Designing a minibinder against a Dabb family protein

The binder covers a helical stretch on the surface of a Dabb family protein from Segeticoccus rhizosphaerae, where nonpolar side chains mingle with charged ones next to the edge of a beta sheet.

Target sequence: MTIRHIVLFRLREGVSHDDPRVAEAVAGSAGLRTTVPGGEDWRIGADTSGREVSADFGGVGDFETPAVLRAFLTHPDHVAAADRWTRIAVWTVCDLEIPSR

Starting binder, 90 residues long: SEFSPEEREDLRQAGTAAGNLLRMGEAAEEQGSAKSPEKRRERREALRELAEAREEFEDAFRNSSDPEEVRRLAERLREKFDRAADFVLF

The predicted pose of the binder on its target:
């Protein structure tokens, strides 16, 4: 059962988009597709719409099974990346079941 | 030494990951993001148990306690990490 993992990040009040910690958090998350097995489909990017309800950044990845997603989320590299985000942002997640293959 | 370089690094990473998860759990408590009061209480308990396991593990790992005791504490840490992850990462 393939899971589409979606994360939306909103920067905390007082954190500017050009804060070096933001660039570090984005780079660390972007790198997970290279360093964590099963996360090769993971992508992250900045919001382009600028609407009032928009988050500042979004990430998405398709994971072959719930177990593959769990391994990705609990991998030390991911936990370190998520910790960086926690310092500068709040986030929310939504995991969708999608058709396998 | 008592641990291969690979095992020592794995042990160090386990402690670091637990610390990072605890910090994330603190942020989640500040946000009040749990789906229900019951889930919030379960998260608090899981995080408290993880914090206790981490402290015990780090003390043993740092002070060169019996290697088998360190391994036993690492296994307990891993179990508490896995449970806390259900409430913080999922």
């Amino acid at each position: 059962m393939t899971i589409r993992h979606i994360v939306l990040f909103r920067l905390r009040e007082g954190v500017s988009h050009d804060d070096p910690r933001v660039a570090e958090a984005v780079a660390g998350s972007a790198g997970l597709r290279t360093t964590v097995p099963g996360g090769e489909d993971w992508r992250i990017g900045a919001d382009t719409s600028g609407r009032e309800v928009s988050a500042d950044f979004g990430g998405v990845g398709d994971f072959e099974t719930p177990a593959v997603l769990r391994a990705f989320l609990t991998h030390p590299d991911h936990v370190a990346a998520a910790d960086r985000w926690t310092r500068i942002a709040v986030w929310t997640v939504c995991d969708l079941e999608i058709p396998s293959r | 030494s008592e641990f291969s370089p690979e095992e020592r690094e794995d042990l160090r990473q386990a402690g670091t990951a637990a610390g990072n998860l605890l910090r994330m759990g603190e942020a989640a408590e500040e946000q009040g993001s749990a789906k229900s009061p019951e889930k919030r209480r379960e998260r608090r308990e899981a995080l408290r148990e993880l914090a206790e396991a981490r402290e015990e593990f780090e003390d043993a790992f740092r002070n060169s306690s019996d290697p088998e005791e360190v391994r036993r504490l690492a296994e307990r840490l891993r179990e508490k990490f896995d449970r806390a992850a259900d409430f913080v990462l999922f």

All structures and outcomes here are computed predictions, with nothing measured in a laboratory. Each variant makes one substitution in the current lead, initially the starting binder, and is compared with it.

What does F81W do in the binder's third helix? Phe81 rests against the target's Thr74. The variant ranks worse and is set aside. Tryptophan keeps that contact and also reaches the target's Val79, so the contacts alone do not explain the result, though the larger ring may fit awkwardly.

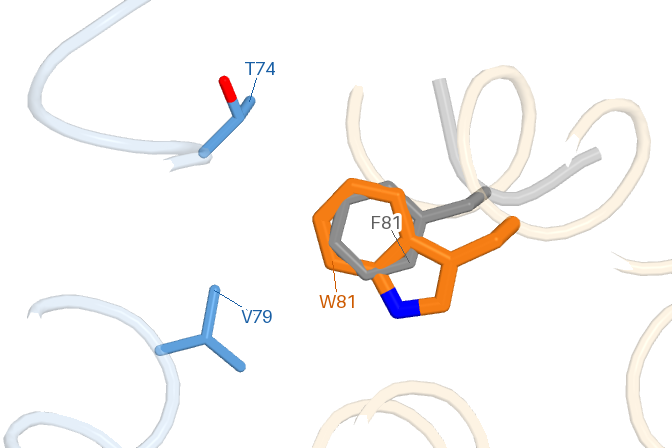
F81W beside the target's Thr74 and Val79, with the old side chain in gray, the new one in orange and target residues in blue. Here and below, any dashes link polar atoms that lie close in one sampled model; the text goes by what most predictions agree on, which may be fewer bonds.

How does M24K fare in the first helix? The binder's Met24 lies against the target's Ala82, Asp83 and Trp91. The result is a large predicted loss. The model can no longer place the binder reliably, so there are no new contacts to read. Burying a charge in this largely nonpolar spot is probably costly, even with Asp83 nearby.

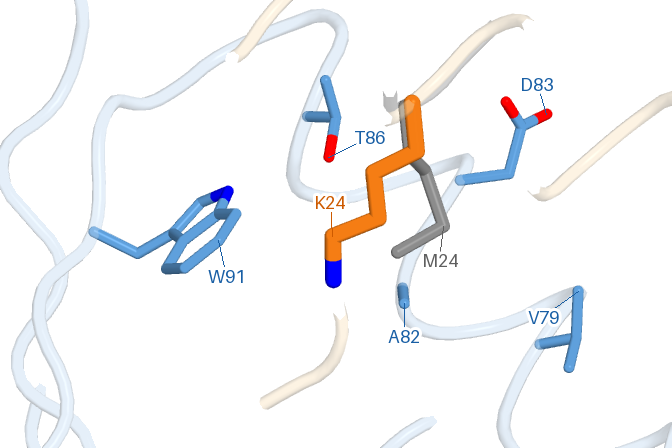
M24K with the target's Val79, Ala82, Asp83, Thr86 and Trp91.

What about A27E, a turn further along? The binder's Ala27 only grazes the target's Thr86. Predicted binding is essentially unchanged, and alanine stays. Glutamate leans on Thr86 and forms a salt bridge with the target's Arg12, but the attraction may only repay the cost of drawing both charges partly out of water.

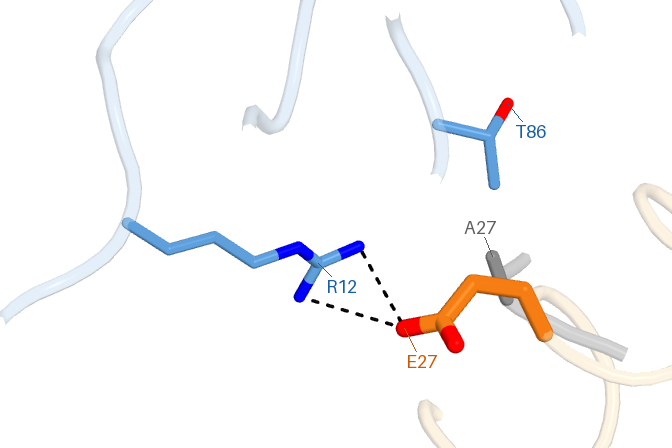
A27E with the target's Arg12 and Thr86.

What happens with L89K, in the binder's tail? Leu89 touches the target's Thr74. This variant ranks far worse, and the complex has no dependable predicted arrangement. A likely reason is that the position needs a nonpolar side chain, and the target's nearby Arg70 could make a positive charge less welcome still.

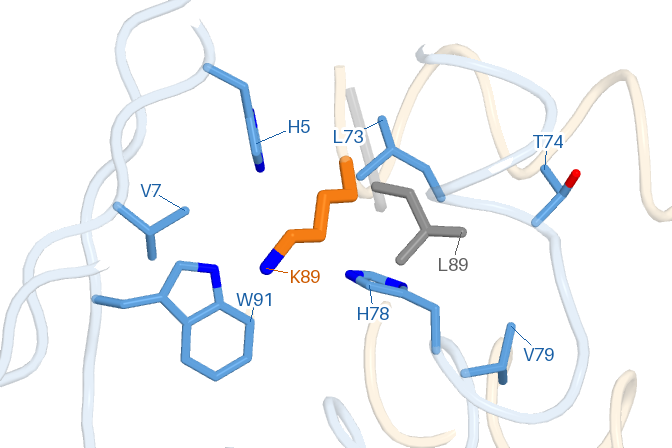
L89K with the target's His5, Val7, Leu73, Thr74, His78, Val79 and Trp91.

Where does N20H take the design? Asn20, in the binder's first helix, contacts only the target's Asp83. The substitution is predicted to improve binding and enters the current lead. Histidine hydrogen bonds to Asp83 and also lies against Val79 and Ala80. Its ring seems well suited to a boundary between polar and nonpolar surface, since it can serve both.

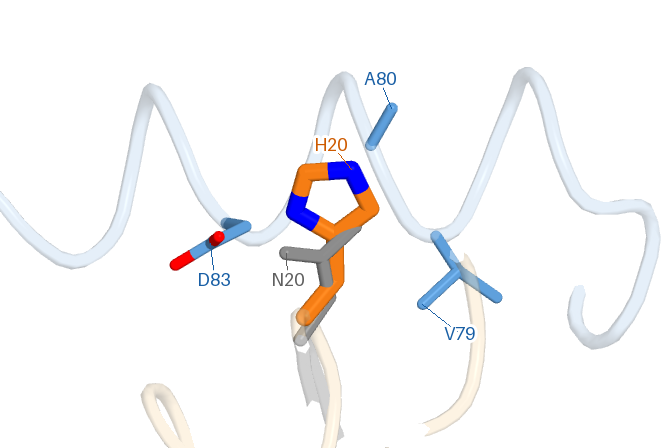
N20H with the target's Val79, Ala80 and Asp83.

How does the binder's last residue respond to F90N? Phe90 sits against the target's Arg70, Leu73 and Thr74. The outcome is a predicted loss, so the current lead stands. Asparagine gives up those contacts and merely brushes the target's Val93, although the binder's Leu89 picks up Leu73. A small polar amide probably cannot replace the nonpolar surface that the ring buries.

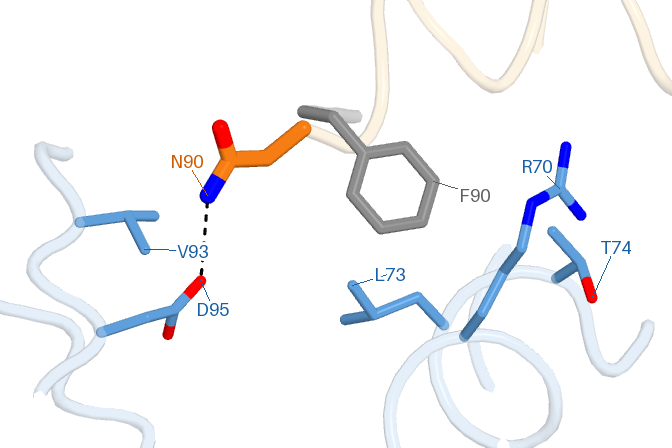
F90N with the target's Arg70, Leu73, Thr74, Val93 and Asp95.

And F90L, which replaces the same ring next to Arg70, Leu73 and Thr74? It brings a predicted gain and is carried forward with His20. Leucine settles in a different place, among the target's Val7, Phe9, Ala82 and Trp91, and its backbone hydrogen bonds to His78. The first helix adjusts too: Arg23 lies against the target's Asp83 and Ala27 meets Thr86 and Trp91, while Met24 leaves Trp91. A compact nonpolar side chain apparently fits a recess between helix and sheet that phenylalanine does not occupy.

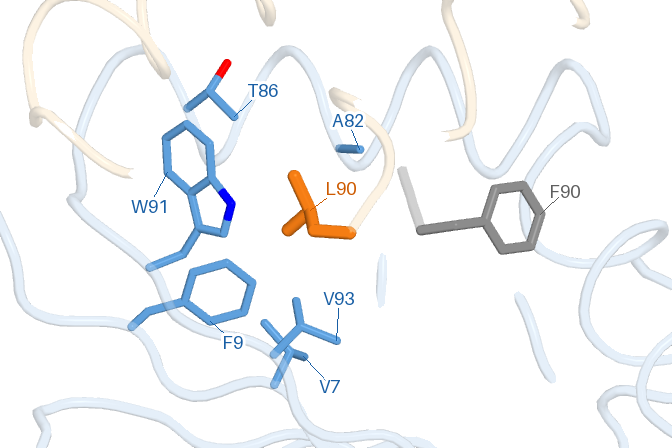
F90L, with the old binder laid onto the new pose, near the target's Val7, Phe9, Ala82, Thr86, Trp91 and Val93.

What is the effect of Q31E in the first helix? The binder's Gln31 lies along the target's Val90 and Trp91 and hydrogen bonds to the backbone of Trp91. The variant ranks worse and is dropped. Glutamate trades these contacts for a salt bridge with the target's Arg12. The binder's Ala27 loses Thr86 and Trp91, while its Gln13 and Leu89 find new contacts on the target's helix. Glutamine's amide can donate a hydrogen bond and a carboxylate cannot, which may be what matters at the strand edge.

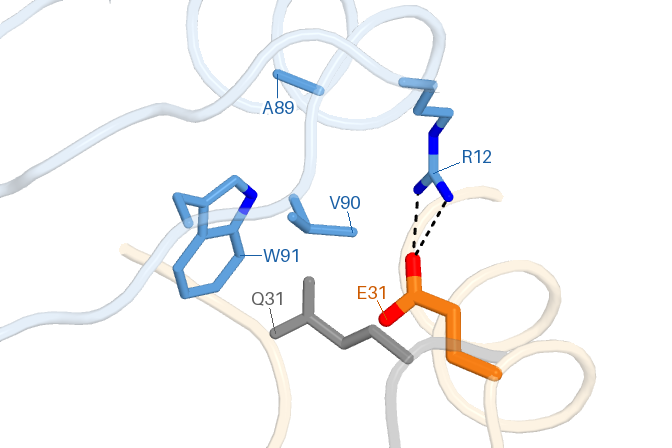
Q31E with the target's Arg12, Ala89, Val90 and Trp91.

How does Q31F compare, again replacing the glutamine that meets Val90 and Trp91? It is predicted to impair binding severely. The ring lies against the target's Arg12 instead, and the binder's Ala27 and Ala28 both come away from Trp91. Gln13 and Leu89 gain the same contacts as with glutamate. Both replacements lack the backbone hydrogen bond, suggesting that it helps hold this end of the helix in place.

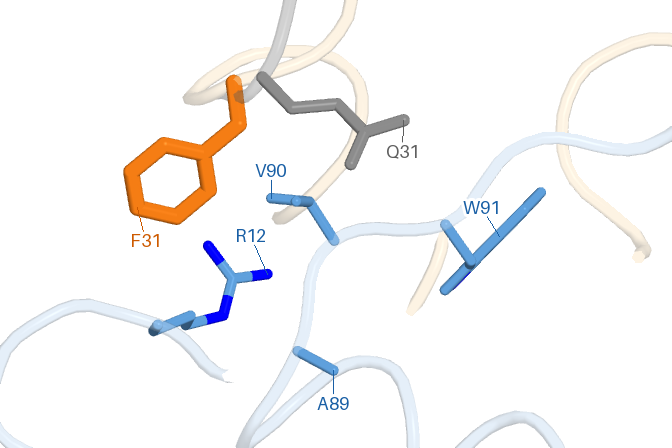
Q31F with the target's Arg12, Ala89, Val90 and Trp91.

What follows from M24I? In the current lead, the binder's Met24 contacts the target's Ala82, Asp83 and Thr86. The variant ranks better, and Ile24 joins His20 and Leu90. Isoleucine keeps the same partners, while the binder's Leu21 now reaches the target's Val79 and its Asp82 loses a salt bridge with Arg70. A stiffer, branched side chain may seat the helix more snugly, and unlike lysine it keeps the site nonpolar.

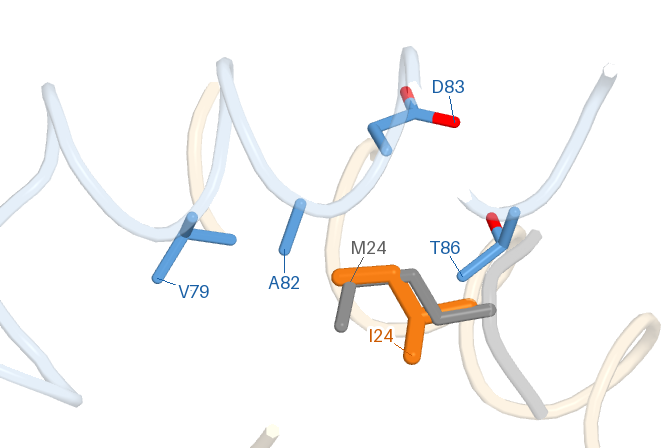
M24I with the target's Val79, Ala82, Asp83 and Thr86.

What does L89I mean for the tail? The binder's Leu89 now touches the target's Leu73 and Thr74. The variant ranks about the same, and leucine is retained. Isoleucine keeps only Leu73, and the binder's Leu21 slips off Val79. Set beside the lysine result, this suggests that nonpolar character matters more here than exact shape.

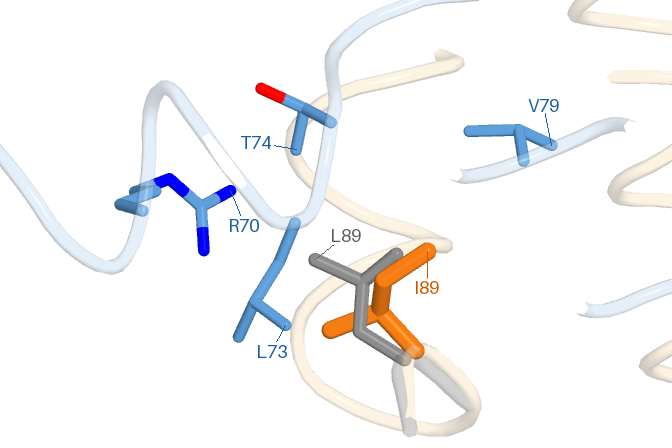
L89I with the target's Arg70, Leu73, Thr74 and Val79.

How does L21R turn out? Leu21, in the binder's first helix, rests on the target's Val79. A large predicted loss rules the variant out. Arginine still reaches Val79, but the binder's Phe81 loses Thr74. The long, charged side chain may suit a valine neighbour poorly and disturb the way the binder's helices sit together.

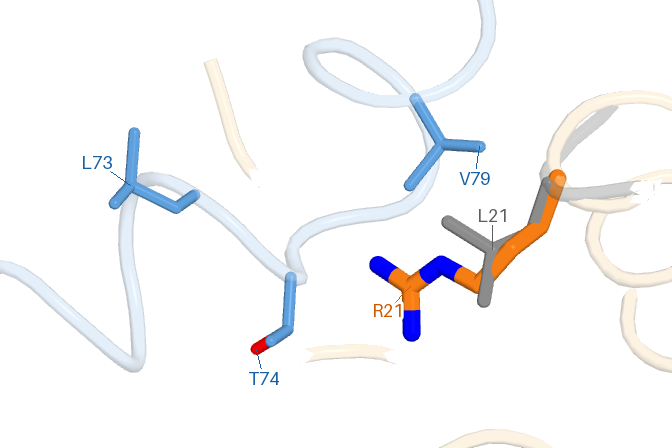
L21R with the target's Leu73, Thr74 and Val79.

What comes of E30S? The binder's Glu30, in the first helix, forms a salt bridge with the target's Arg12. Predicted binding holds about level, and the current lead keeps glutamate. Serine makes no lasting contact with the target, so the bridge seems to contribute little, as is common for ion pairs exposed to water.

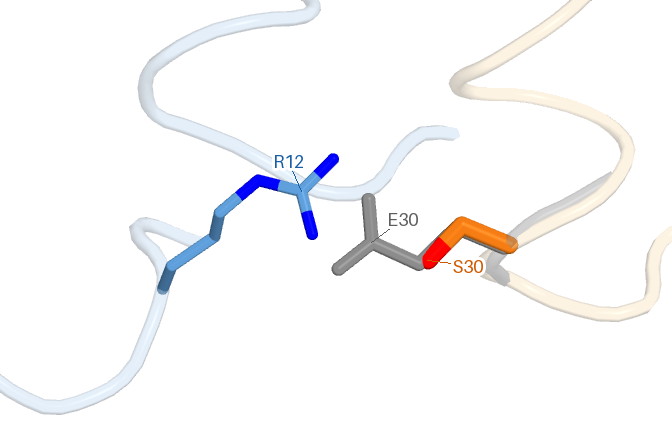
E30S with the target's Arg12.

What does A27D do at this stage? The binder's Ala27 now nestles against the target's Thr86 and Trp91. The variant ranks far worse and is discarded. Aspartate keeps Thr86 and pairs with Arg12 but loses Trp91. The binder's Leu21, Ile24 and Ala28 also shed contacts, while its Ala17 and Leu90 gain some on the target's helix. The earlier, neutral glutamate came before Ala27 lay against Trp91, so the closer fit may now leave no room for a carboxylate. Aspartate also tends to weaken helices.

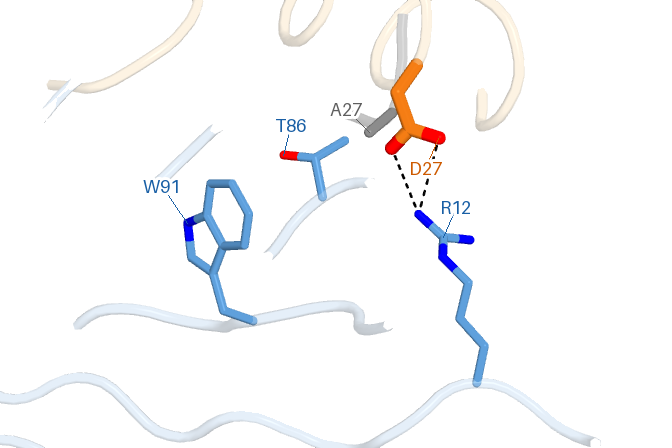
A27D with the target's Arg12, Thr86 and Trp91.

How does A85Y play out in the third helix? The binder's Ala85 has only glancing contact with the target's Arg70 and Thr74. The substitution is predicted to impair binding and is not kept. Tyrosine presses against both residues, but the binder's Asp82 loses its backbone hydrogen bond to Arg70, Asp86 loses its salt bridge there, and Leu21 leaves Val79. The ring probably displaces more useful interactions than it adds.

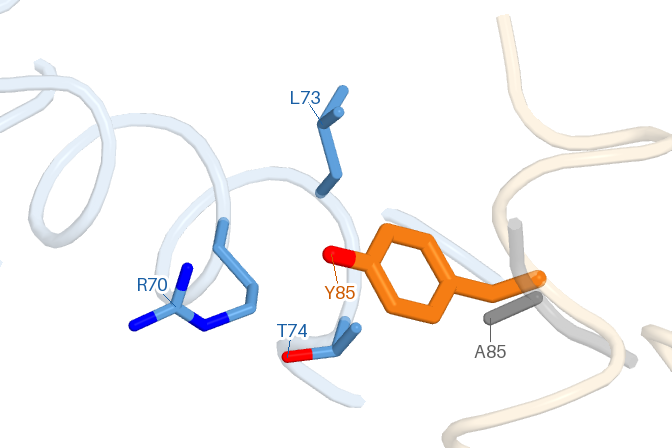
A85Y with the target's Arg70, Leu73 and Thr74.

What about A27M, at the alanine that touches the target's Thr86 and Trp91? The predicted loss is large, so alanine remains. Methionine keeps only Thr86. The binder's Ile24 gains Trp91, but Ala28 loses it, Gln31 loses its hydrogen bond to that residue's backbone, and Leu21 leaves Val79. Since charged and nonpolar replacements both fare badly in the current lead, size is the likely common problem.

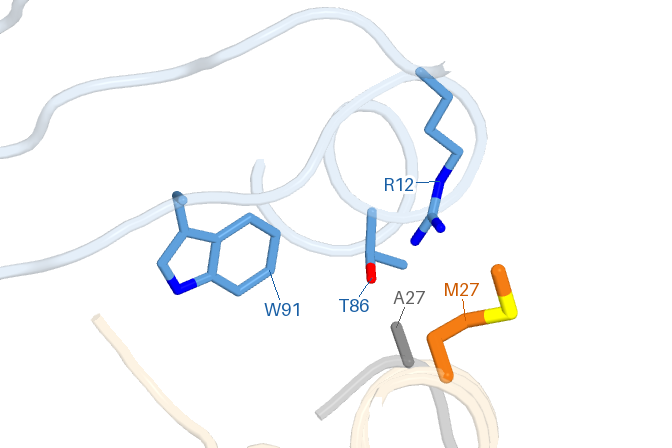
A27M with the target's Arg12, Thr86 and Trp91.

Which design ranks best overall? It combines N20H, F90L and M24I, ranks far better than the starting binder, and has a confidently predicted interface.

Final sequence: SEFSPEEREDLRQAGTAAGHLLRIGEAAEEQGSAKSPEKRRERREALRELAEAREEFEDAFRNSSDPEEVRRLAERLREKFDRAADFVLL

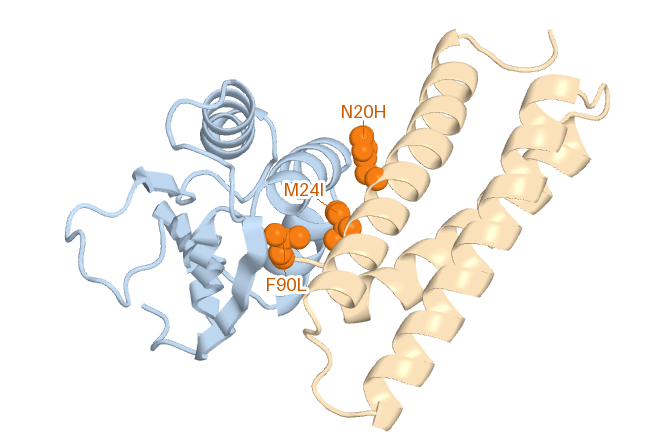
The whole final complex, with the target in pale blue, the binder in pale orange and the side chains that differ from the start as orange spheres.

So what does this target want from a binder? Along the binder's first helix, the predictions favor histidine at 20 to hydrogen bond with the target's Asp83, leucine at 21 against Val79, and isoleucine at 24 against Ala82, Asp83 and Thr86. They favor a small residue at 27, close to Trp91, and glutamine at 31 to bond with that tryptophan's backbone. In the tail, they favor leucine or isoleucine at 89 beside the target's Leu73, and leucine at 90, reaching toward Phe9 and Trp91.

The predictions weigh against positive charges at binder positions 21, 24 and 89, a small polar residue at 90, larger rings at 31, 81 and 85, and added bulk at 27 once it lies against Trp91. Salt bridges to the target's Arg12 bring no predicted gain, so close nonpolar fit and well-placed hydrogen bonds appear to matter more on this surface.